# Substitutions in a minibinder against a Plasmodium vivax variable surface protein

The starting design was a helical minibinder of 70 residues, modelled against a mostly helical patch of a variable surface protein from Plasmodium vivax. All structures and outcomes here were predicted by computer, and none was measured in a binding experiment.

Target sequence, possibly a single domain of the protein: MIQQNNILKYKIIDLPSIELPSEIFYHNLKTSYKKLYQHYEECTSLDYPHNKDLKVKKICAKIIKYLKNNYKEQNDSKFKDHHCNLLSHWIYEQLAINFNINTNIPFRIYGGFQLILIDLLNGPNESQAINCLRKVSVLAFDNWKERKELYDYCVDYDKIMELANSSYENCKKYKEYIQG

Starting binder sequence: SLAFSFEDMKIFLKLYKFQFGEDEPFDIDQFISFVKEILPVEGDEEETERLQREFEEALEVYQPALLALL

The binder's first helix supplied much of the interface. Its Asp8 and Phe12, with Phe4 from the preceding loop, gathered around target Tyr37. Asp8 also formed hydrogen bonds to target Tyr37 and Gln38 and a salt bridge with target Lys35. Farther along, binder Lys14 paired with target Glu41, Leu15 lay against target Tyr40 and Glu41, and Phe18 and Gln19 reached target Lys52.

From the binder's second helix, Phe34 met target Leu54 and Ile38 met target Tyr40. In the following loop, binder Val41 and Glu42 rested on target Tyr33.

## Isoleucine in place of Val41, leucine in place of Glu42

Putting isoleucine in place of Val41 and leucine in place of Glu42 was predicted to be severely damaging. Both original loop residues had touched target Tyr33, and the mutant could not be placed reliably on the target. Hydrophobic side chains often suit an aromatic neighbour, but here they may have disturbed a loop that needed some polar character.

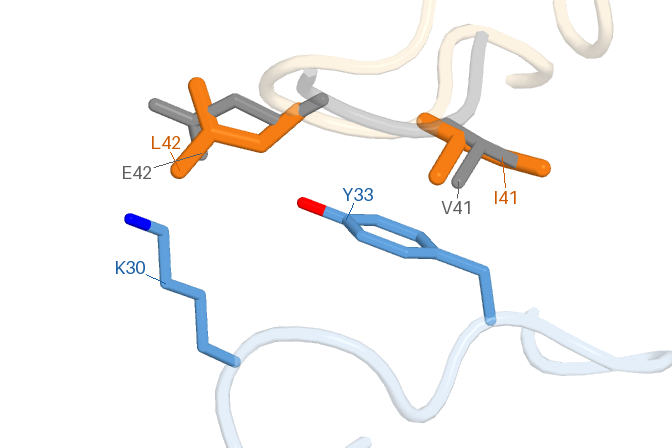
Isoleucine in place of Val41 and leucine in place of Glu42, with old side chains in gray, new ones in orange, and target Lys30 and Tyr33 in blue. Here and below, any dashes link polar atoms that lie close in one sampled model; the text counts only contacts that most of the models share.

## Tyrosine in place of Lys14, glutamine in place of Glu42

A mutant with tyrosine in place of Lys14 and glutamine in place of Glu42 was predicted to be highly damaging. No dependable binding arrangement emerged. Tyrosine lacks the positive charge that had paired Lys14 with target Glu41, which offers one explanation, although the change beside target Tyr33 may also have mattered.

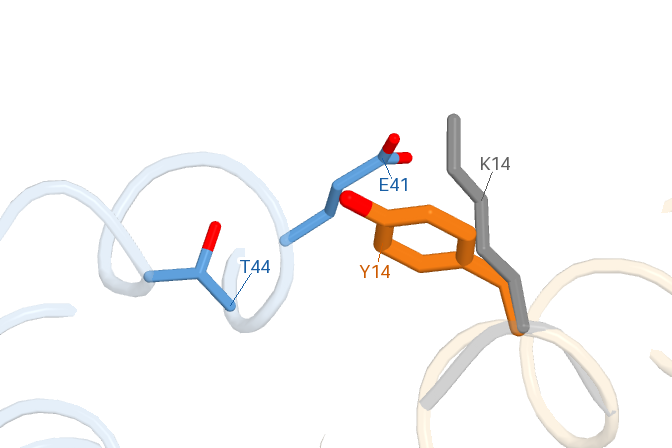
Tyrosine in place of Lys14 near target Glu41 and Thr44, with the mutant overlaid on the earlier design's pose.

## Histidine in place of Ser1, aspartate in place of Glu42

Histidine in place of Ser1, together with aspartate in place of Glu42, was predicted to be tolerated, with little net change. Neither residue at binder position 1 kept a lasting contact. The shorter Asp42 stayed against target Tyr33, hydrogen-bonded to it through backbone and side chain, and formed a salt bridge with target Lys58. These extra contacts brought no overall gain, so the starting design was kept.

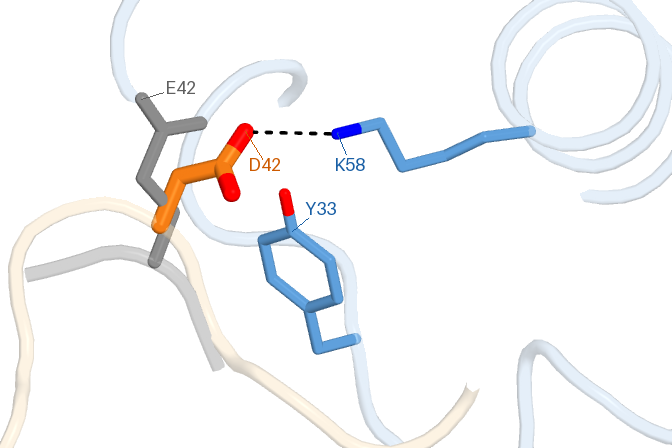
Aspartate in place of Glu42, with target Tyr33 and Lys58.

## Isoleucine in place of Phe12, arginine in place of Glu37

With isoleucine in place of Phe12 and arginine in place of Glu37, the predicted effect was strongly damaging. Phe12 had leaned on target Tyr37, whereas binder Glu37 had only grazed target Leu54. The mutant's placement was uncertain, and either the lost aromatic ring or the reversed charge could have been responsible.

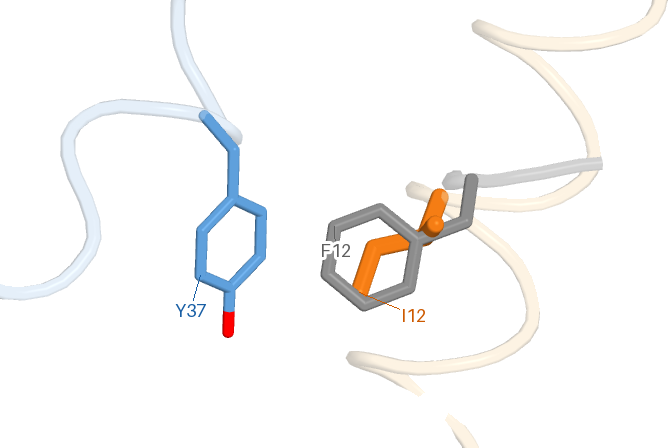
Isoleucine in place of Phe12, with target Tyr37.

## Leucine in place of Phe4, glutamine in place of Phe34

Leucine in place of Phe4 and glutamine in place of Phe34 were jointly predicted to be damaging, though less so than the earlier losses. The two rings had covered target Tyr37 and Leu54, respectively, and without them no reliable complex was modelled. Thinning the nonpolar packing at separate parts of the site was a plausible cause.

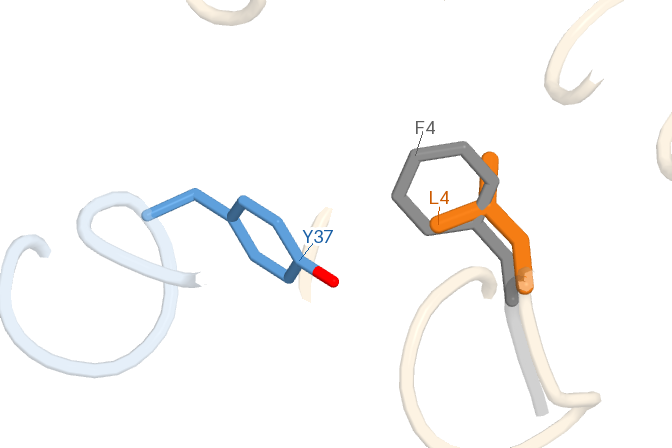
Leucine in place of Phe4, with target Tyr37.

## Aspartate in place of both Glu37 and Glu42

Aspartate in place of both Glu37 and Glu42 was predicted to be tolerated and essentially neutral. Binder Asp37 brushed target Leu54 as the glutamate had, while Asp42 again made hydrogen bonds to target Tyr33 and a salt bridge with target Lys58. Both substitutions preserved negative charge, which may explain their mildness. The starting design remained the best design so far.

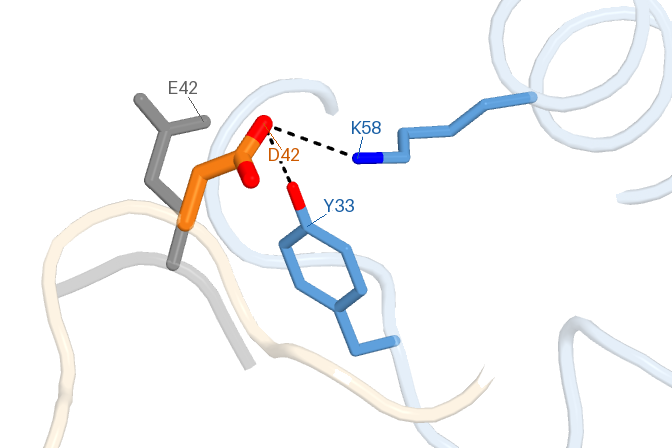
Aspartate in place of Glu42, beside target Tyr33 and Lys58.

## Valine in place of Asp8, leucine in place of Val41

The pairing of valine in place of Asp8 with leucine in place of Val41 was predicted to be very damaging. The binder no longer had a well-defined position. Valine cannot reproduce the polar bonds from Asp8 to target Lys35, Tyr37 and Gln38, though the larger leucine near target Tyr33 could have contributed too.

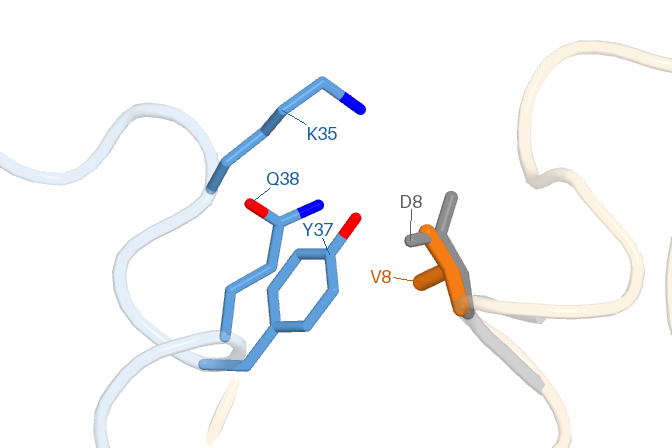
Valine in place of Asp8 near target Lys35, Tyr37 and Gln38, with the mutant superimposed on the earlier pose.

## Isoleucine in place of Asp8, glutamine in place of Glu37

Isoleucine in place of Asp8, combined with glutamine in place of Glu37, was likewise predicted to be severely damaging. Again the complex was poorly defined. Because binder Glu37 had hardly engaged target Leu54, the likelier cause was a nonpolar side chain facing the polar target groups that Asp8 had satisfied.

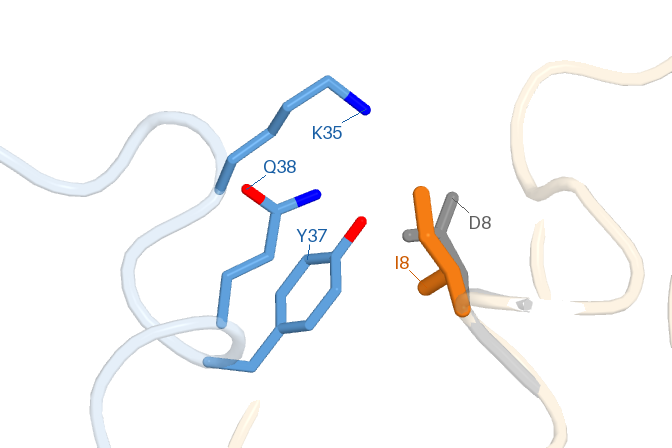
Isoleucine in place of Asp8, laid onto the earlier pose beside target Lys35, Tyr37 and Gln38.

## Tryptophan in place of Asp8, phenylalanine in place of Pro40

Introducing tryptophan in place of Asp8 and phenylalanine in place of Pro40 was predicted to be highly damaging. Pro40 had only skimmed target Tyr33, and the mutant gave no trustworthy contacts to compare. Every replacement for Asp8 had removed its carboxylate, suggesting that this group mattered, although each came with a second substitution.

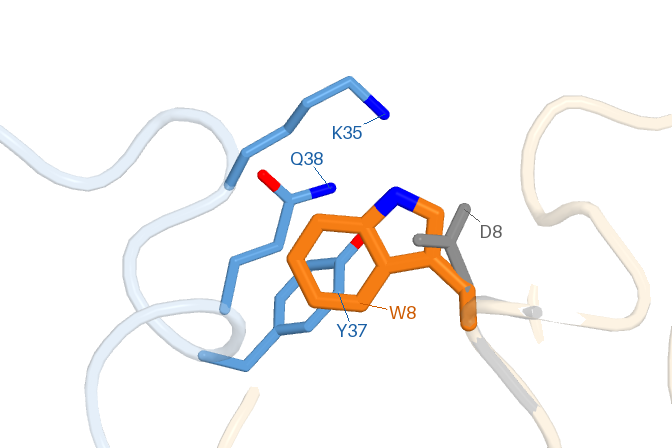
Tryptophan in place of Asp8, overlaid on the earlier pose with target Lys35, Tyr37 and Gln38.

## Isoleucine in place of Ala3, methionine in place of Phe12

For isoleucine in place of Ala3 and methionine in place of Phe12, the predicted effect was strongly damaging. Ala3 had made no consistent contact, and the mutant could not be positioned with confidence. Flexible methionine may have been a poor substitute for a flat ring against target Tyr37, but its effect was not isolated.

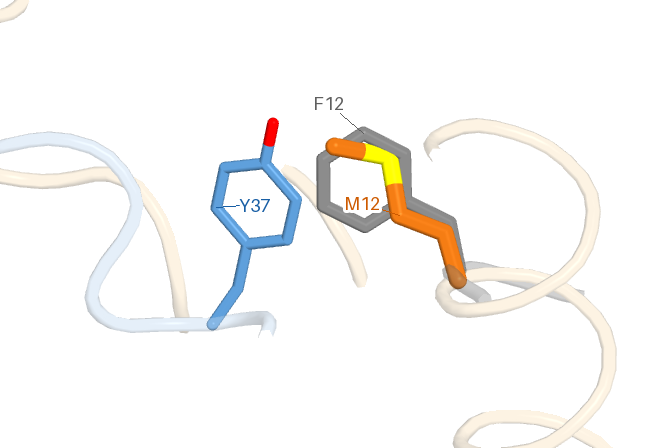
Methionine in place of Phe12, with target Tyr37.

## Alanine in place of Pro40, aspartate in place of Glu42

Alanine in place of Pro40, with aspartate in place of Glu42, was predicted to be highly advantageous. Where proline had scarcely reached target Tyr33, the backbone of Ala40 hydrogen-bonded to target Lys58. Asp42 formed a salt bridge with the same lysine, and binder Leu39 came to rest on target Tyr37.

Asp42 had already appeared in two neutral mutants, which pointed to Ala40 or to the combination. Proline restricts the backbone, so removing it may have let the loop settle against the target. This mutant became the best design so far, and both substitutions were carried forward.

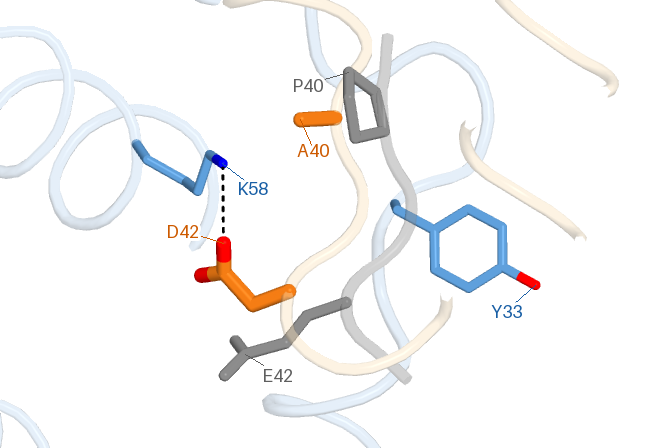
Alanine in place of Pro40 and aspartate in place of Glu42, with target Tyr33 and Lys58.

## Glutamine in place of Leu15, aspartate in place of Glu47

On this new background, glutamine in place of Leu15 and aspartate in place of Glu47 were predicted to be very damaging. Binder Gln15 still lay against target Tyr40 and made hydrogen bonds to target Glu41 and Lys57, while binder Glu37 gained a backbone hydrogen bond to target Lys58. However, binder Lys14 lost its packing against target Glu41, and Asp42 lost its salt bridge.

Position 47, in the binder's third helix, had no regular contact before or after. The new polar bonds probably failed to compensate for losing a hydrophobic leucine within the interface, and neither substitution was kept.

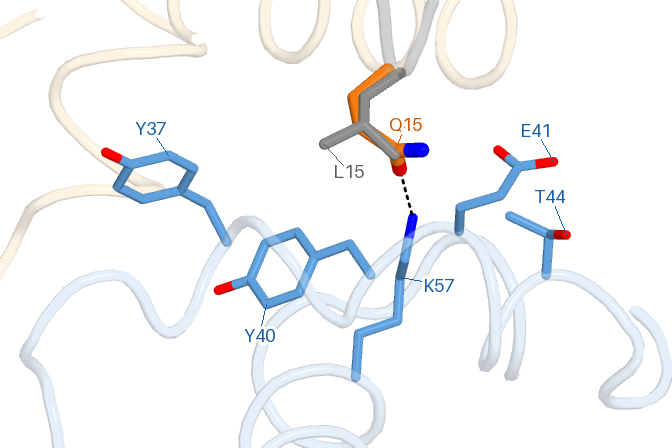
Glutamine in place of Leu15, among target Tyr37, Tyr40, Glu41, Thr44 and Lys57.

## Histidine in place of Ser1, methionine in place of Phe18

Together, histidine in place of Ser1 and methionine in place of Phe18 were predicted to be advantageous. Phe18 had contacted target Thr44, Asn51 and Lys52, whereas Met18 lay along target Glu41 and Thr44. Binder Gln19 also gained a hydrogen bond to target Lys57.

His1 again made no lasting contact, so a better fit of the slimmer methionine against the target helix seemed the likelier explanation. Both substitutions passed into the best design so far.

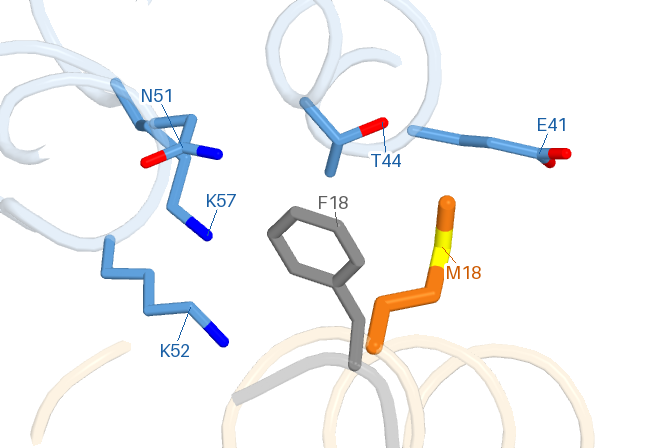
Methionine in place of Phe18, with target Glu41, Thr44, Asn51, Lys52 and Lys57.

## Tyrosine in place of Phe4, aspartate in place of Ser5

The mutant carrying tyrosine in place of Phe4 and aspartate in place of Ser5 was predicted to be advantageous. Binder Tyr4 met target Tyr37 as phenylalanine had, and neither residue at position 5 held a steady contact, so the contacts did not explain the gain. Both substitutions were retained.

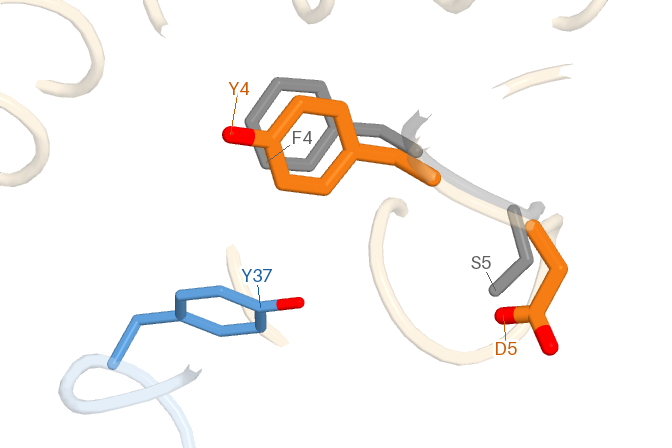
Tyrosine in place of Phe4 and aspartate in place of Ser5, with target Tyr37.

## Isoleucine in place of Phe12, valine in place of Leu39

Adding isoleucine in place of Phe12 and valine in place of Leu39 was predicted to be severely damaging. Ile12 still touched target Tyr37, but the shorter Val39 no longer did. Binder Leu15 gained contact with that tyrosine and Asp8 regained its salt bridge with target Lys35, yet these did not rescue the mutant. Both new residues were smaller and branched near the backbone, which may have compromised packing or helix stability. Neither was carried forward.

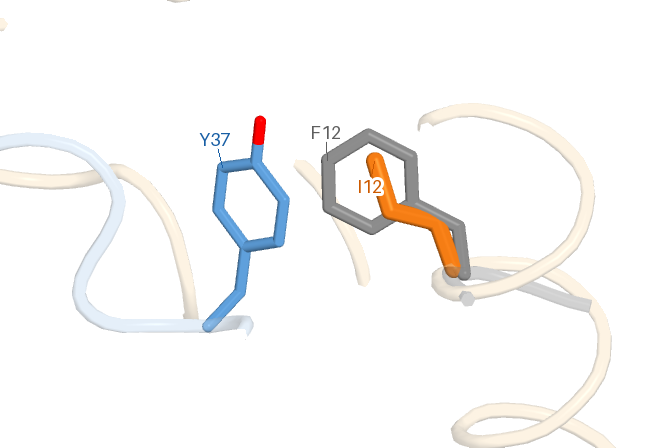
Isoleucine in place of Phe12, beside target Tyr37.

## Threonine in place of Ile38, lysine in place of Leu39

Threonine in place of Ile38, alongside lysine in place of Leu39, was predicted to be strongly damaging. The original residues had given the binder's second helix a hydrophobic surface against target Tyr40 and Tyr37. Polar and charged replacements presumably suited those rings poorly, and no convincing complex was obtained. The best design so far was unchanged.

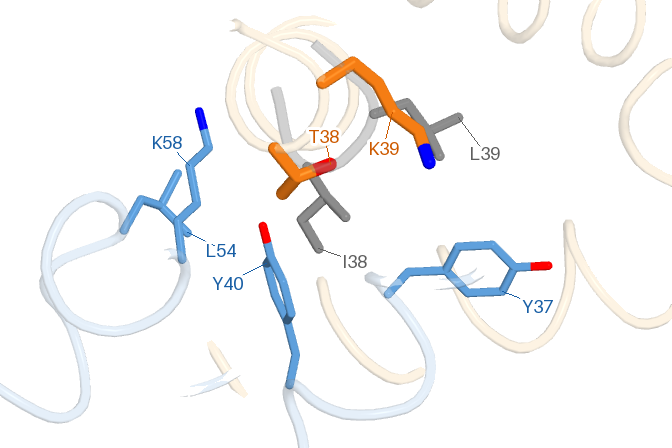
Threonine in place of Ile38 and lysine in place of Leu39, with target Tyr37, Tyr40, Leu54 and Lys58.

## The final design

The best design overall carried histidine in place of Ser1, tyrosine in place of Phe4, aspartate in place of Ser5, methionine in place of Phe18, alanine in place of Pro40 and aspartate in place of Glu42. Relative to the start, this set was predicted to be highly advantageous, and the interface was modelled with confidence.

Final binder sequence: HLAYDFEDMKIFLKLYKMQFGEDEPFDIDQFISFVKEILAVDGDEEETERLQREFEEALEVYQPALLALL

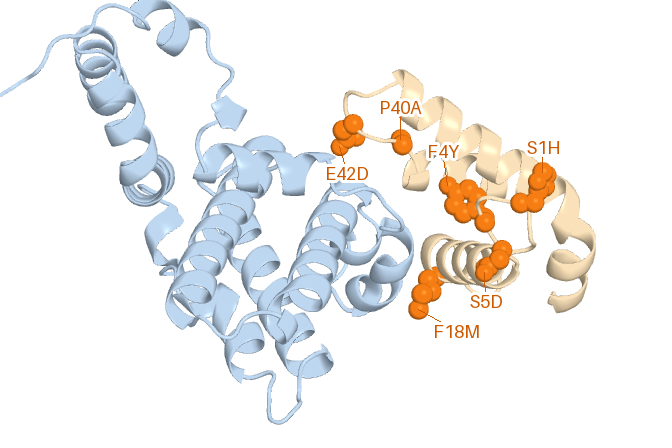
The whole final complex, with the target in pale blue, the binder in pale orange and the side chains that differ from the start as orange spheres.

## What this target wants from a binder

The predictions favored aromatic and hydrophobic cover for the target's tyrosines: binder Tyr4, Phe12 and Leu39 around target Tyr37, binder Leu15 and Ile38 on target Tyr40, and binder Val41 on target Tyr33. Binder Phe34 covered target Leu54, and a flexible methionine at position 18 suited the surface at target Glu41 and Thr44.

Around this packing, they favored matched polar groups: aspartate at binder position 8 for target Tyr37, lysine at 14 for target Glu41, and alanine at 40 with aspartate at 42 for target Lys58. Binder Gln19, which was never varied, supplied hydrogen bonds to target Lys52 and Lys57.

Because substitutions always came in pairs, preferences at single positions remained inferences. With that limit, the predictions argued against nonpolar residues at binder position 8, losing the ring at 12 or the charge at 14, polar residues at 15, 34, 38 or 39, a shorter side chain at 39, and bulkier hydrophobic residues in the loop from 40 to 42.